Side-chain replacements in a minibinder against bacterial FAD synthase

The target is a bacterial FAD synthase, or a domain of it: MPKSIVTIGAFDGVHRGHQALMREIVQRGRLLNIPTVVYTFDPPPRAYFQNAHMLSSIHEKVRRLQALGLDHCIVAKFNEKYLKQTACQFMDELQQLNPVEIVVGKDFRFGKDRSGDVTLLKECFKVRIIEPIICSNGKVISSTRIRELVSRGENRQAFSLLGWPV

The starting design is a 90-residue minibinder: MKRVRRVRLRNRKGTRYTFFNEDGRLYVMIKPSDDHPIYVVLSFKGMSEEKALRIVRRMAREDGDGELEEYEDELELDEEELEEEIFYGD

The two are predicted to dock like this:
């Protein structure tokens, strides 16, 4: 693969915080004339481990990401087989994308038994940490908060954070 | 219900390329094998369907070094059916 900018995350719902990140990544990819790649999971890890309600199907998530201008989506099936992948195997997959930059959250973990972290990524890649987006009430925009609002029937507020129909 | 054109390609390595035109949204799903945990969705913006298909055919030939099996259909699917065909179908 030619050079790329890679962001990795669950991105459930592709809420307004995710959208801000994606727009910045797309703009950077255009300036550098390189493709942008989202590495994501189906189902999201939270749904797999905790049966959390998904804010978007995988098709909706990919469609939302494409609408924001992302060039490529890599979807990992998040299951028992995937959980056996070593941190080294994950790093080898990322090398194939030839990333000039990898964008992740500060608490990102990967590989069997969460053996890989941001420190390990930095040994091989340029890594940039995602900063959370804070809404007008001072709280972080998160998929967990949006799920809570939906569960309470507070759909107007959920939509204001999500930016898409629920 | 959406009308979706689908062109399915399989190369000699067994990699499956499924090209979709979903109301003008052009993309290809690439599955290396049935049991591989990773698949790729590539978008084609700002080009004709014919140009996008030429790119996909070239990719599949270069990946698989040989002849392609190819066939095409058109589907009318609701949202749930479409997800199944894109992400969980053959």
């Amino acid at each position: 693969m030619p050079k790329s900018i890679v962001t990795i995350g669950a991105f459930d719902g592709v809420h307004r915080g995710h959208q801000a990140l994606m727009r910045e990544i797309v703009q950077r990819g255009r300036l550098l004339n390189i493709p942008t790649v989202v590495y994501t999971f189906d189902p999201p890890p939270r749904a797999y481990f905790q049966n959390a309600h998904m804010l978007s199907s995988i098709h909706e998530k990919v469609r939302r990401l494409q609408a924001l201008g992302l060039d490529h989506c890599i979807v990992a099936k998040f299951n028992e087989k995937y959980l056996k992948q070593t941190a080294c195997q994950f790093m080898d997959e990322l090398q194939q994308l030839n990333p000039v930059e990898i964008v992740v959250g500060k608490d990102f973990r990967f590989g069997k038994d969460r053996s890989g972290d941001v420190t390990l990524l930095k040994e091989c890649f340029k890594v940039r940490i995602i900063e959370p987006i804070i809404c007008s009430n001072g709280k972080v925009i998160s998929s967990t908060r949006i799920r809570e609002l939906v569960s309470r029937g507070e759909n107007r507020q959920a939509f204001s954070l999500l930016g898409w129909p629920v | 219900m959406k009308r979706v054109r689908r062109v399915r390609l399989r190369n000699r390595k067994g990699t499956r390329y499924t090209f979709f035109n979903e109301d003008g949204r052009l993309y290809v799903m690439i599955k290396p094998s049935d049991d591989h945990p990773i698949y790729v969705v590539l978008s084609f913006k700002g080009m004709s369907e014919e140009k996008a298909l030429r790119i996909v055919r070239r990719m599949a030939r270069e990946d698989g070094d040989g002849e392609l099996e190819e066939y095409e259909d058109e589907l009318e699917l609701d949202e749930e059916e479409l997800e199944e065909e894109i992400f969980y179908g053959d």

The site combines a target strand running from H72 to K77, a helix presenting I58, H59, V62, R63 and Q66, and the G69 to D71 loop between them. The binder's fourth strand pairs with the target strand, with binder Y39, V41 and S43 making backbone hydrogen bonds to target V75, C73 and D71. Binder E22 and R25 reach toward the target helix, and the binder's second helix brings E79, L82, E83, I86 and F87 around target H59. All structures and outcomes here come from computed models of the interface, and no affinity has been measured.

The first variant, F87L, is predicted to leave binding about the same. In the binder's second helix, F87 rests against target I58, H59 and V62, whereas leucine reaches only I58. Binder R25 and E79 lose their hydrogen bonds to target H59, and binder E83 gains one to target S57. A smaller hydrophobic side chain seems adequate here, but the starting design remains the running best.

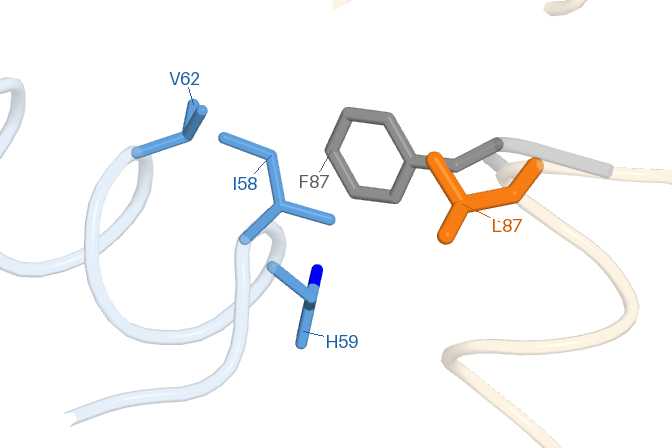
Binder F87L beside target I58, H59 and V62, with the old side chain in gray, the new one in orange and target residues in blue. These views use one predicted model apiece and draw its polar contacts as dashes; the text counts only contacts that most of the models share.

R25G/E79A/F87S is predicted to impair binding severely, and the model cannot place the binder with confidence. R25, on the binder's third strand, had hydrogen-bonded to target H59 and Q66. Binder E79 had bonded to H59 and formed a salt bridge with target R63, and binder F87 had supplied hydrophobic cover. All three replacements strip side-chain atoms from around the same target helix, so the loss cannot be assigned to any one.

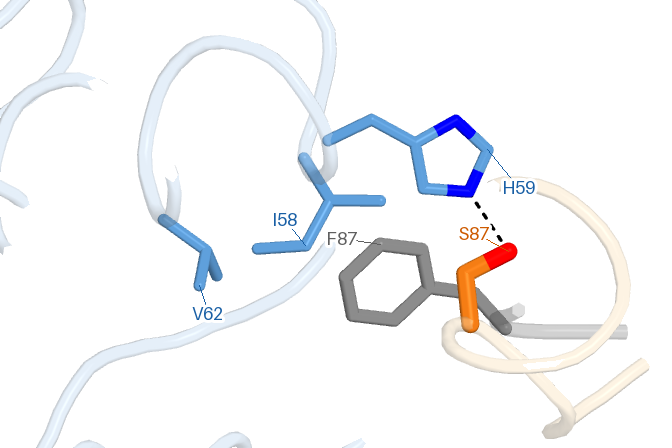
Binder F87S with target I58, H59 and V62.

R25K/I38E/F87L is also expected to hurt badly, again leaving no reliable pose. F87L was tolerated alone, which directs suspicion toward the other replacements or the combination. Lysine keeps the charge at binder position 25 but lacks arginine's guanidinium group. Glutamate puts a charge where I38, on the binder's fourth strand, lay against the nonpolar target A76.

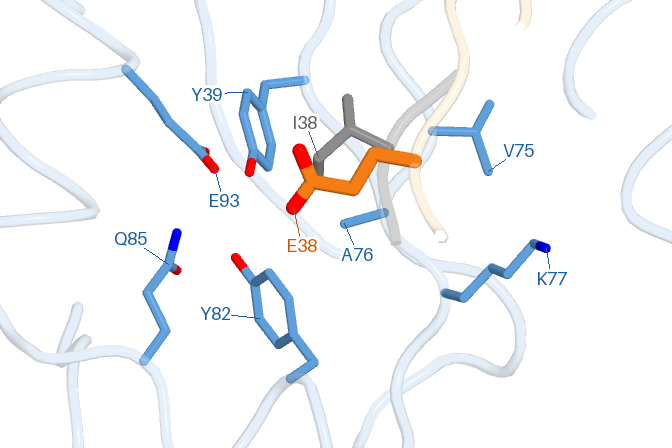
Binder I38E, laid onto the earlier design's pose, among target Y39, V75, A76, K77, Y82 and E93.

With K2N/R25K/E83P, the binder is predicted to bind far more weakly, and its placement is uncertain. Replacing K2 on the binder's first strand removes a positive charge near target R63, which in principle should be harmless. Binder E83, however, had bonded to the backbone of target I58 and leaned on I58 and H59. Proline cannot make that bond and may distort the binder's helix. With R25K present too, the cause is unresolved.

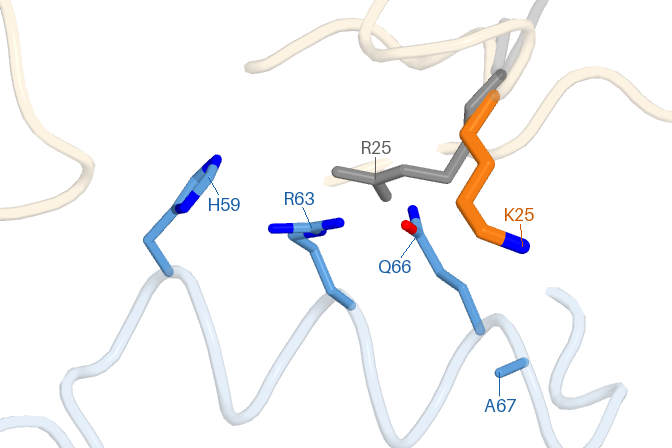
Binder R25K near target H59, R63, Q66 and A67.

E22D/D35T/L82V is predicted to be tolerated, without any gain. E22, on the binder's second strand, had a hydrogen bond to target H59 and a salt bridge with R63, while the shorter aspartate only grazes H59. Threonine at binder loop position 35 preserves the backbone hydrogen bond with target K81, and valine at binder position 82 still contacts H59. Binder E79 and E83 lose hydrogen bonds as well, so the interface apparently has some polar contacts to spare. These replacements are not carried forward.

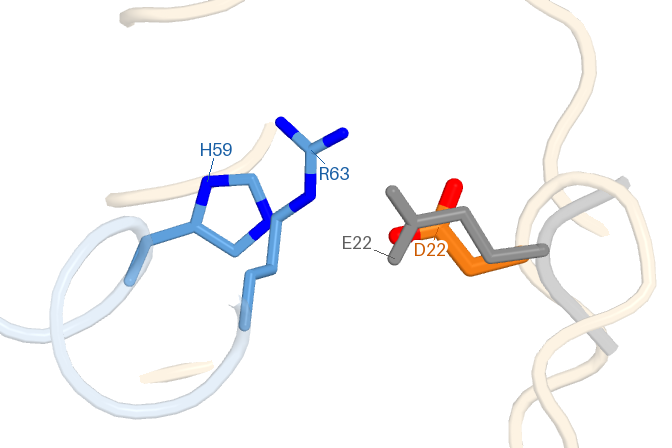
Binder E22D facing target H59 and R63.

K45P makes no appreciable difference to predicted binding and is set aside. K45, in the loop after the binder's fourth strand, only brushes target Q66 and G69, and proline has no persistent target contact. Binder S43 picks up a hydrogen bond to the backbone of target D71. The lysine seems to have been contributing little.

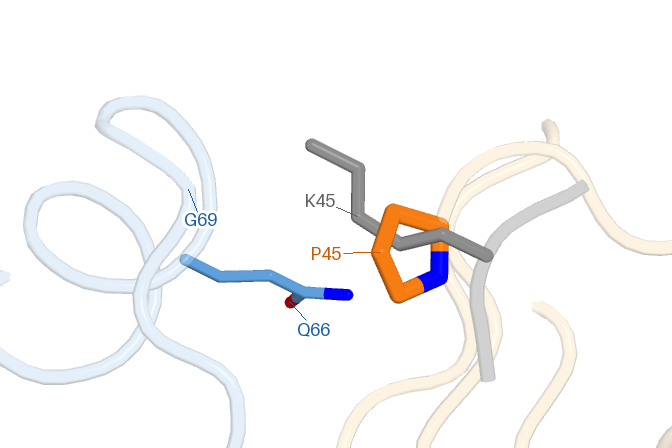
Binder K45P near target Q66 and G69.

E22L is predicted to diminish binding sharply, and no dependable pose emerges. Leucine can make neither glutamate's hydrogen bond to target H59 nor its salt bridge with R63. Since the aspartate variant was tolerated without either, those particular bonds are unlikely to be the whole explanation. What glutamate and aspartate share is a negative charge, which may matter because binder K2 and R25 both sit close to the positive target R63.

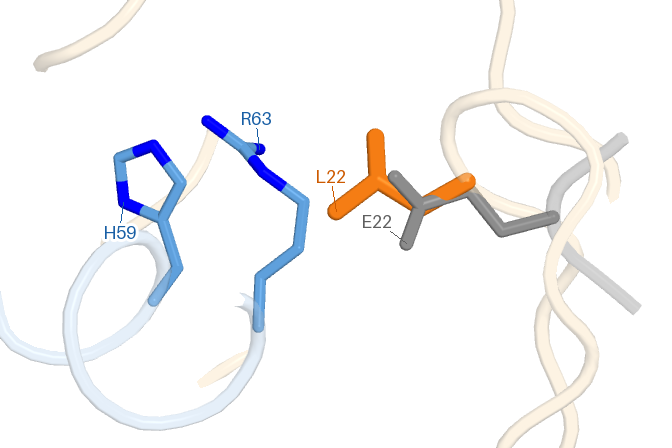
Binder E22L beside target H59 and R63.

R25K on its own is predicted to impair binding, and the pose again becomes uncertain. Arginine had hydrogen-bonded to target H59 and Q66 while lying against R63. Its flat guanidinium can donate bonds in several directions and stack on another arginine despite their like charges, which lysine probably cannot reproduce. This replacement could explain part of the damage in the two earlier combinations containing it, though both fared worse still.

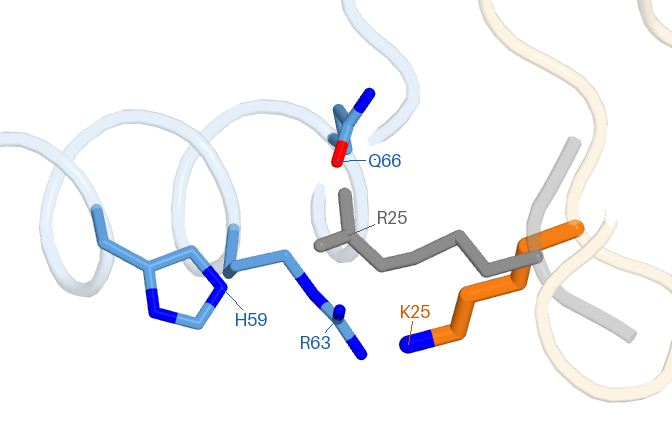
Binder R25K with target H59, R63 and Q66.

H36Y leaves predicted binding essentially unchanged. In the loop leading into the binder's fourth strand, histidine makes only glancing contact with target K77, and tyrosine has a similarly faint contact with target E93. Neither ring engages the target much, and the starting design is still the running best.

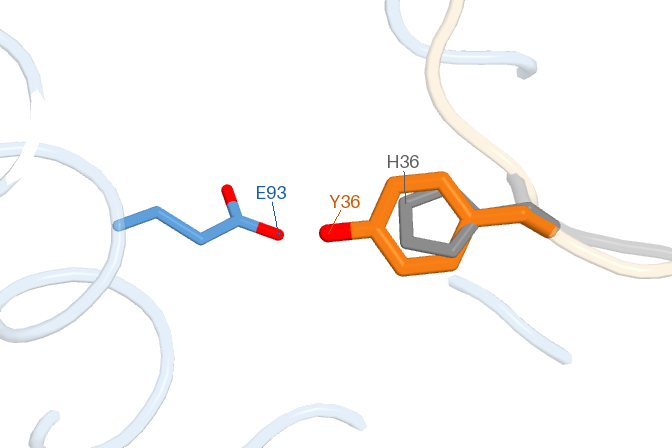
Binder H36Y near target E93.

I38T is predicted to boost binding greatly and becomes the running best. Isoleucine contacted target A76, whereas threonine settles against target Y39, I74, V75 and A76. Just upstream, binder D34 and H36 gain backbone hydrogen bonds with target K77. Threonine keeps the beta branching that suits a strand but is smaller and carries a hydroxyl, so it may let this end of the strand sit closer to a partly polar surface. The gain comes even though binder E22 loses its salt bridge with target R63 and binder E79 its bond to H59.

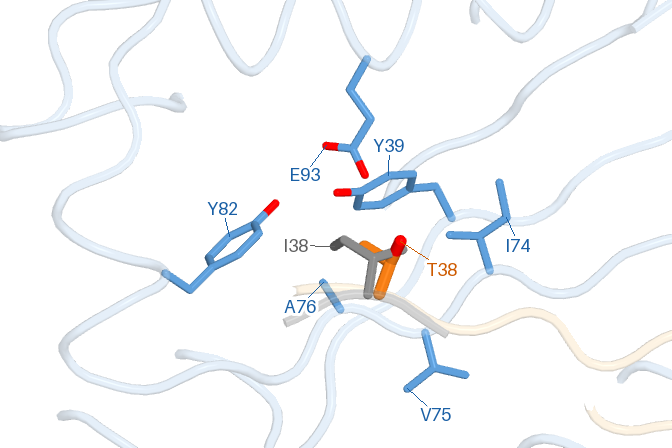
Binder I38T among target Y39, I74, V75, A76, Y82 and E93.

Added to that design, K45Y is predicted to improve binding and is carried forward. Where lysine skimmed target Q66 and A67, tyrosine lies against Q66, G69 and L70 and hydrogen-bonds to the backbone of Q66 and L70. A ring ending in a hydroxyl seems well suited to the end of the target helix, covering surface while satisfying exposed backbone groups. This would also explain why proline, which offers neither feature, changed nothing here.

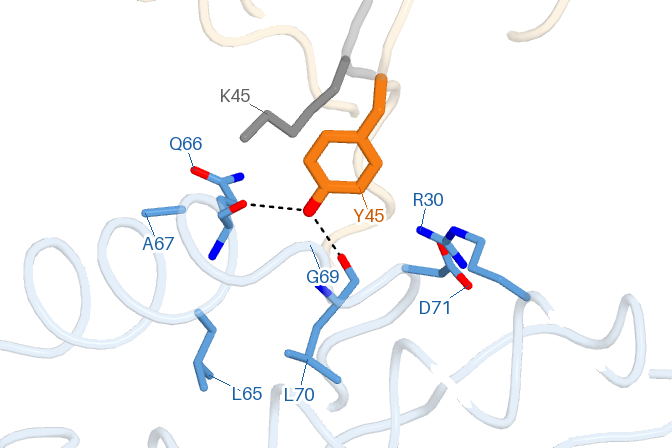
Binder K45Y beside target L65, Q66, A67, G69, L70 and D71.

L82M is predicted to be neutral and is not kept. Methionine in the binder's second helix rests on target H59 just as leucine does. Together with the earlier valine variant, this suggests that the position accepts nonpolar side chains of several shapes.

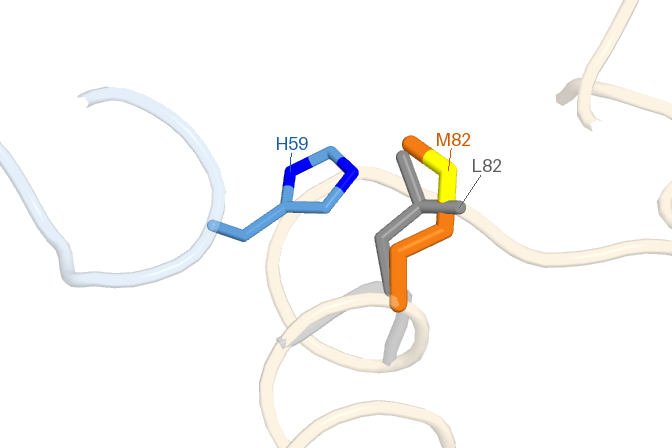
Binder L82M against target H59.

V40L/S43F/E83V is predicted to bind more tightly and takes over as the running best. The most conspicuous change is at binder position 43, where phenylalanine gives up serine's hydrogen bond to target Q66, keeps the backbone pairing with D71, and nestles among V62, Q66, L70, D71 and C73. Binder L40, like the valine before it, is only loosely in touch with target H72, C73 and I74. Binder V83 loses glutamate's bond to the target I58 backbone and retains only light contact. Elsewhere, binder R25, L26 and E79 gain hydrogen bonds to target H59, Q66 and S57, respectively. Filling the largely hydrophobic space between the target's helix and strand is a plausible source of the gain, but S43F is never tried alone.

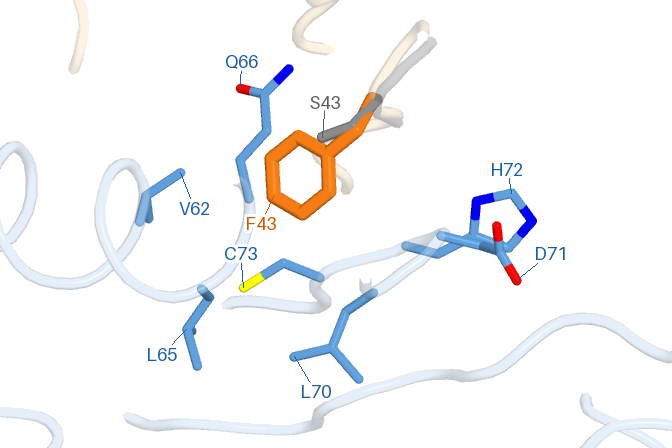
Binder S43F among target V62, L65, Q66, L70, D71, H72 and C73.

L82N is predicted to be damaging. Binder L82 lay on target H59, while asparagine holds no lasting contact with the target. Binder V83 now meets H59, and binder E84 bonds to target S57 in place of E79. Farther away, binder T38 loses a hydrogen bond to target E93 that is present in the running best. Asparagine is polar and a poor helix former, so it may both uncover the histidine and shift the binder's helix.

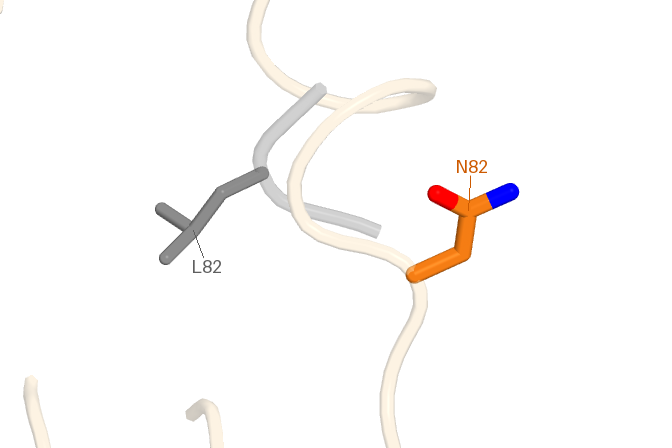
Binder L82N, with the old binder laid onto the new pose and no target residue close enough to be drawn.

L42F is expected neither to help nor to hurt. On the binder's fourth strand, phenylalanine leans on target H72 as leucine did, and binder L40 and F43 now also contact that histidine. The extra packing brings no predicted benefit, which the contacts alone do not explain, and the leucine stays.

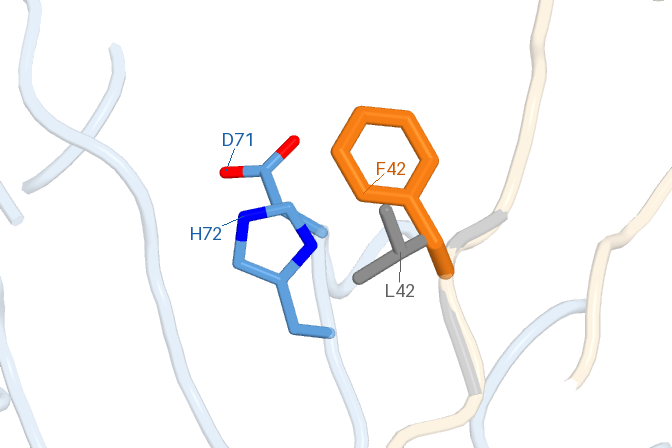
Binder L42F next to target D71 and H72.

E22S/Y45S/L82T is predicted to diminish binding substantially. Binder S22 loses glutamate's hold on target H59 and just grazes R63. Binder S45 gives up tyrosine's packing and its bonds to the target backbone, keeping only a faint touch on Q66, and binder T82 no longer holds H59. Binder R25 also loses its bonds to target H59 and Q66, and new contacts with H59 from binder F20 and Y27 evidently do not compensate. Each replacement removes a feature that earlier variants suggest is useful, but their shares cannot be separated.

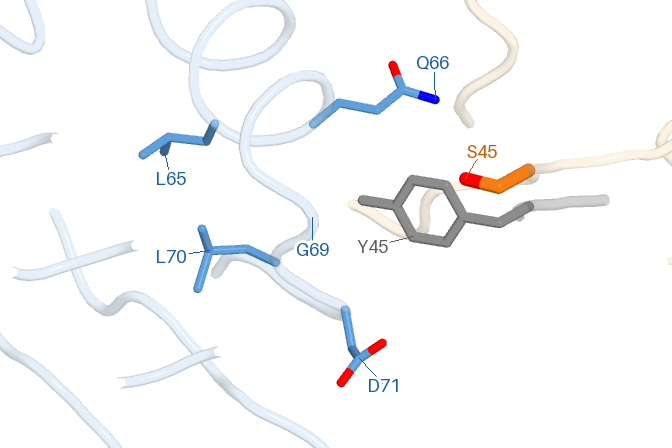
Binder Y45S near target L65, Q66, G69, L70 and D71.

The best design overall carries I38T/V40L/S43F/K45Y/E83V. It has a confidently modelled interface and is predicted to bind far more tightly than the starting design: MKRVRRVRLRNRKGTRYTFFNEDGRLYVMIKPSDDHPTYLVLFFYGMSEEKALRIVRRMAREDGDGELEEYEDELELDEEELVEEIFYGD

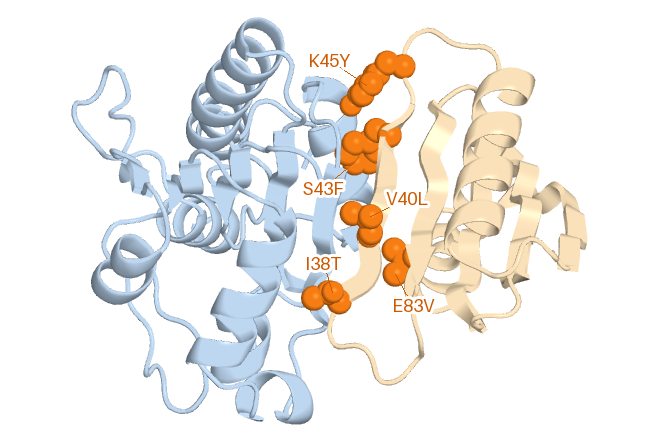
The whole final complex, with the target in pale blue, the binder in pale orange and the side chains that differ from the start as orange spheres.

For this target, the predictions favor a binder strand paired with target D71 to K77 and well fitted at both ends. At one end, binder position 38 does best with threonine, small and polar, against target I74 to A76 and within reach of E93. At the other, tyrosine at binder position 45 covers target Q66, G69 and L70 and bonds to the backbone there. Phenylalanine at binder position 43 fills the space beside target V62 and C73, although its support comes only from a combined variant.

Facing target H59, R63 and Q66, the predictions favor arginine at binder position 25, an acidic residue at 22 and a nonpolar one at 82. Binder position 87 accepts phenylalanine or leucine, and larger rings at 36 or 42 add nothing. The replacements to avoid are leucine at 22, lysine at 25 and asparagine at 82, each predicted to weaken binding on its own. Glutamate at 38, proline at 83 and serine at 87 are also suspect, though they appear only alongside other changes.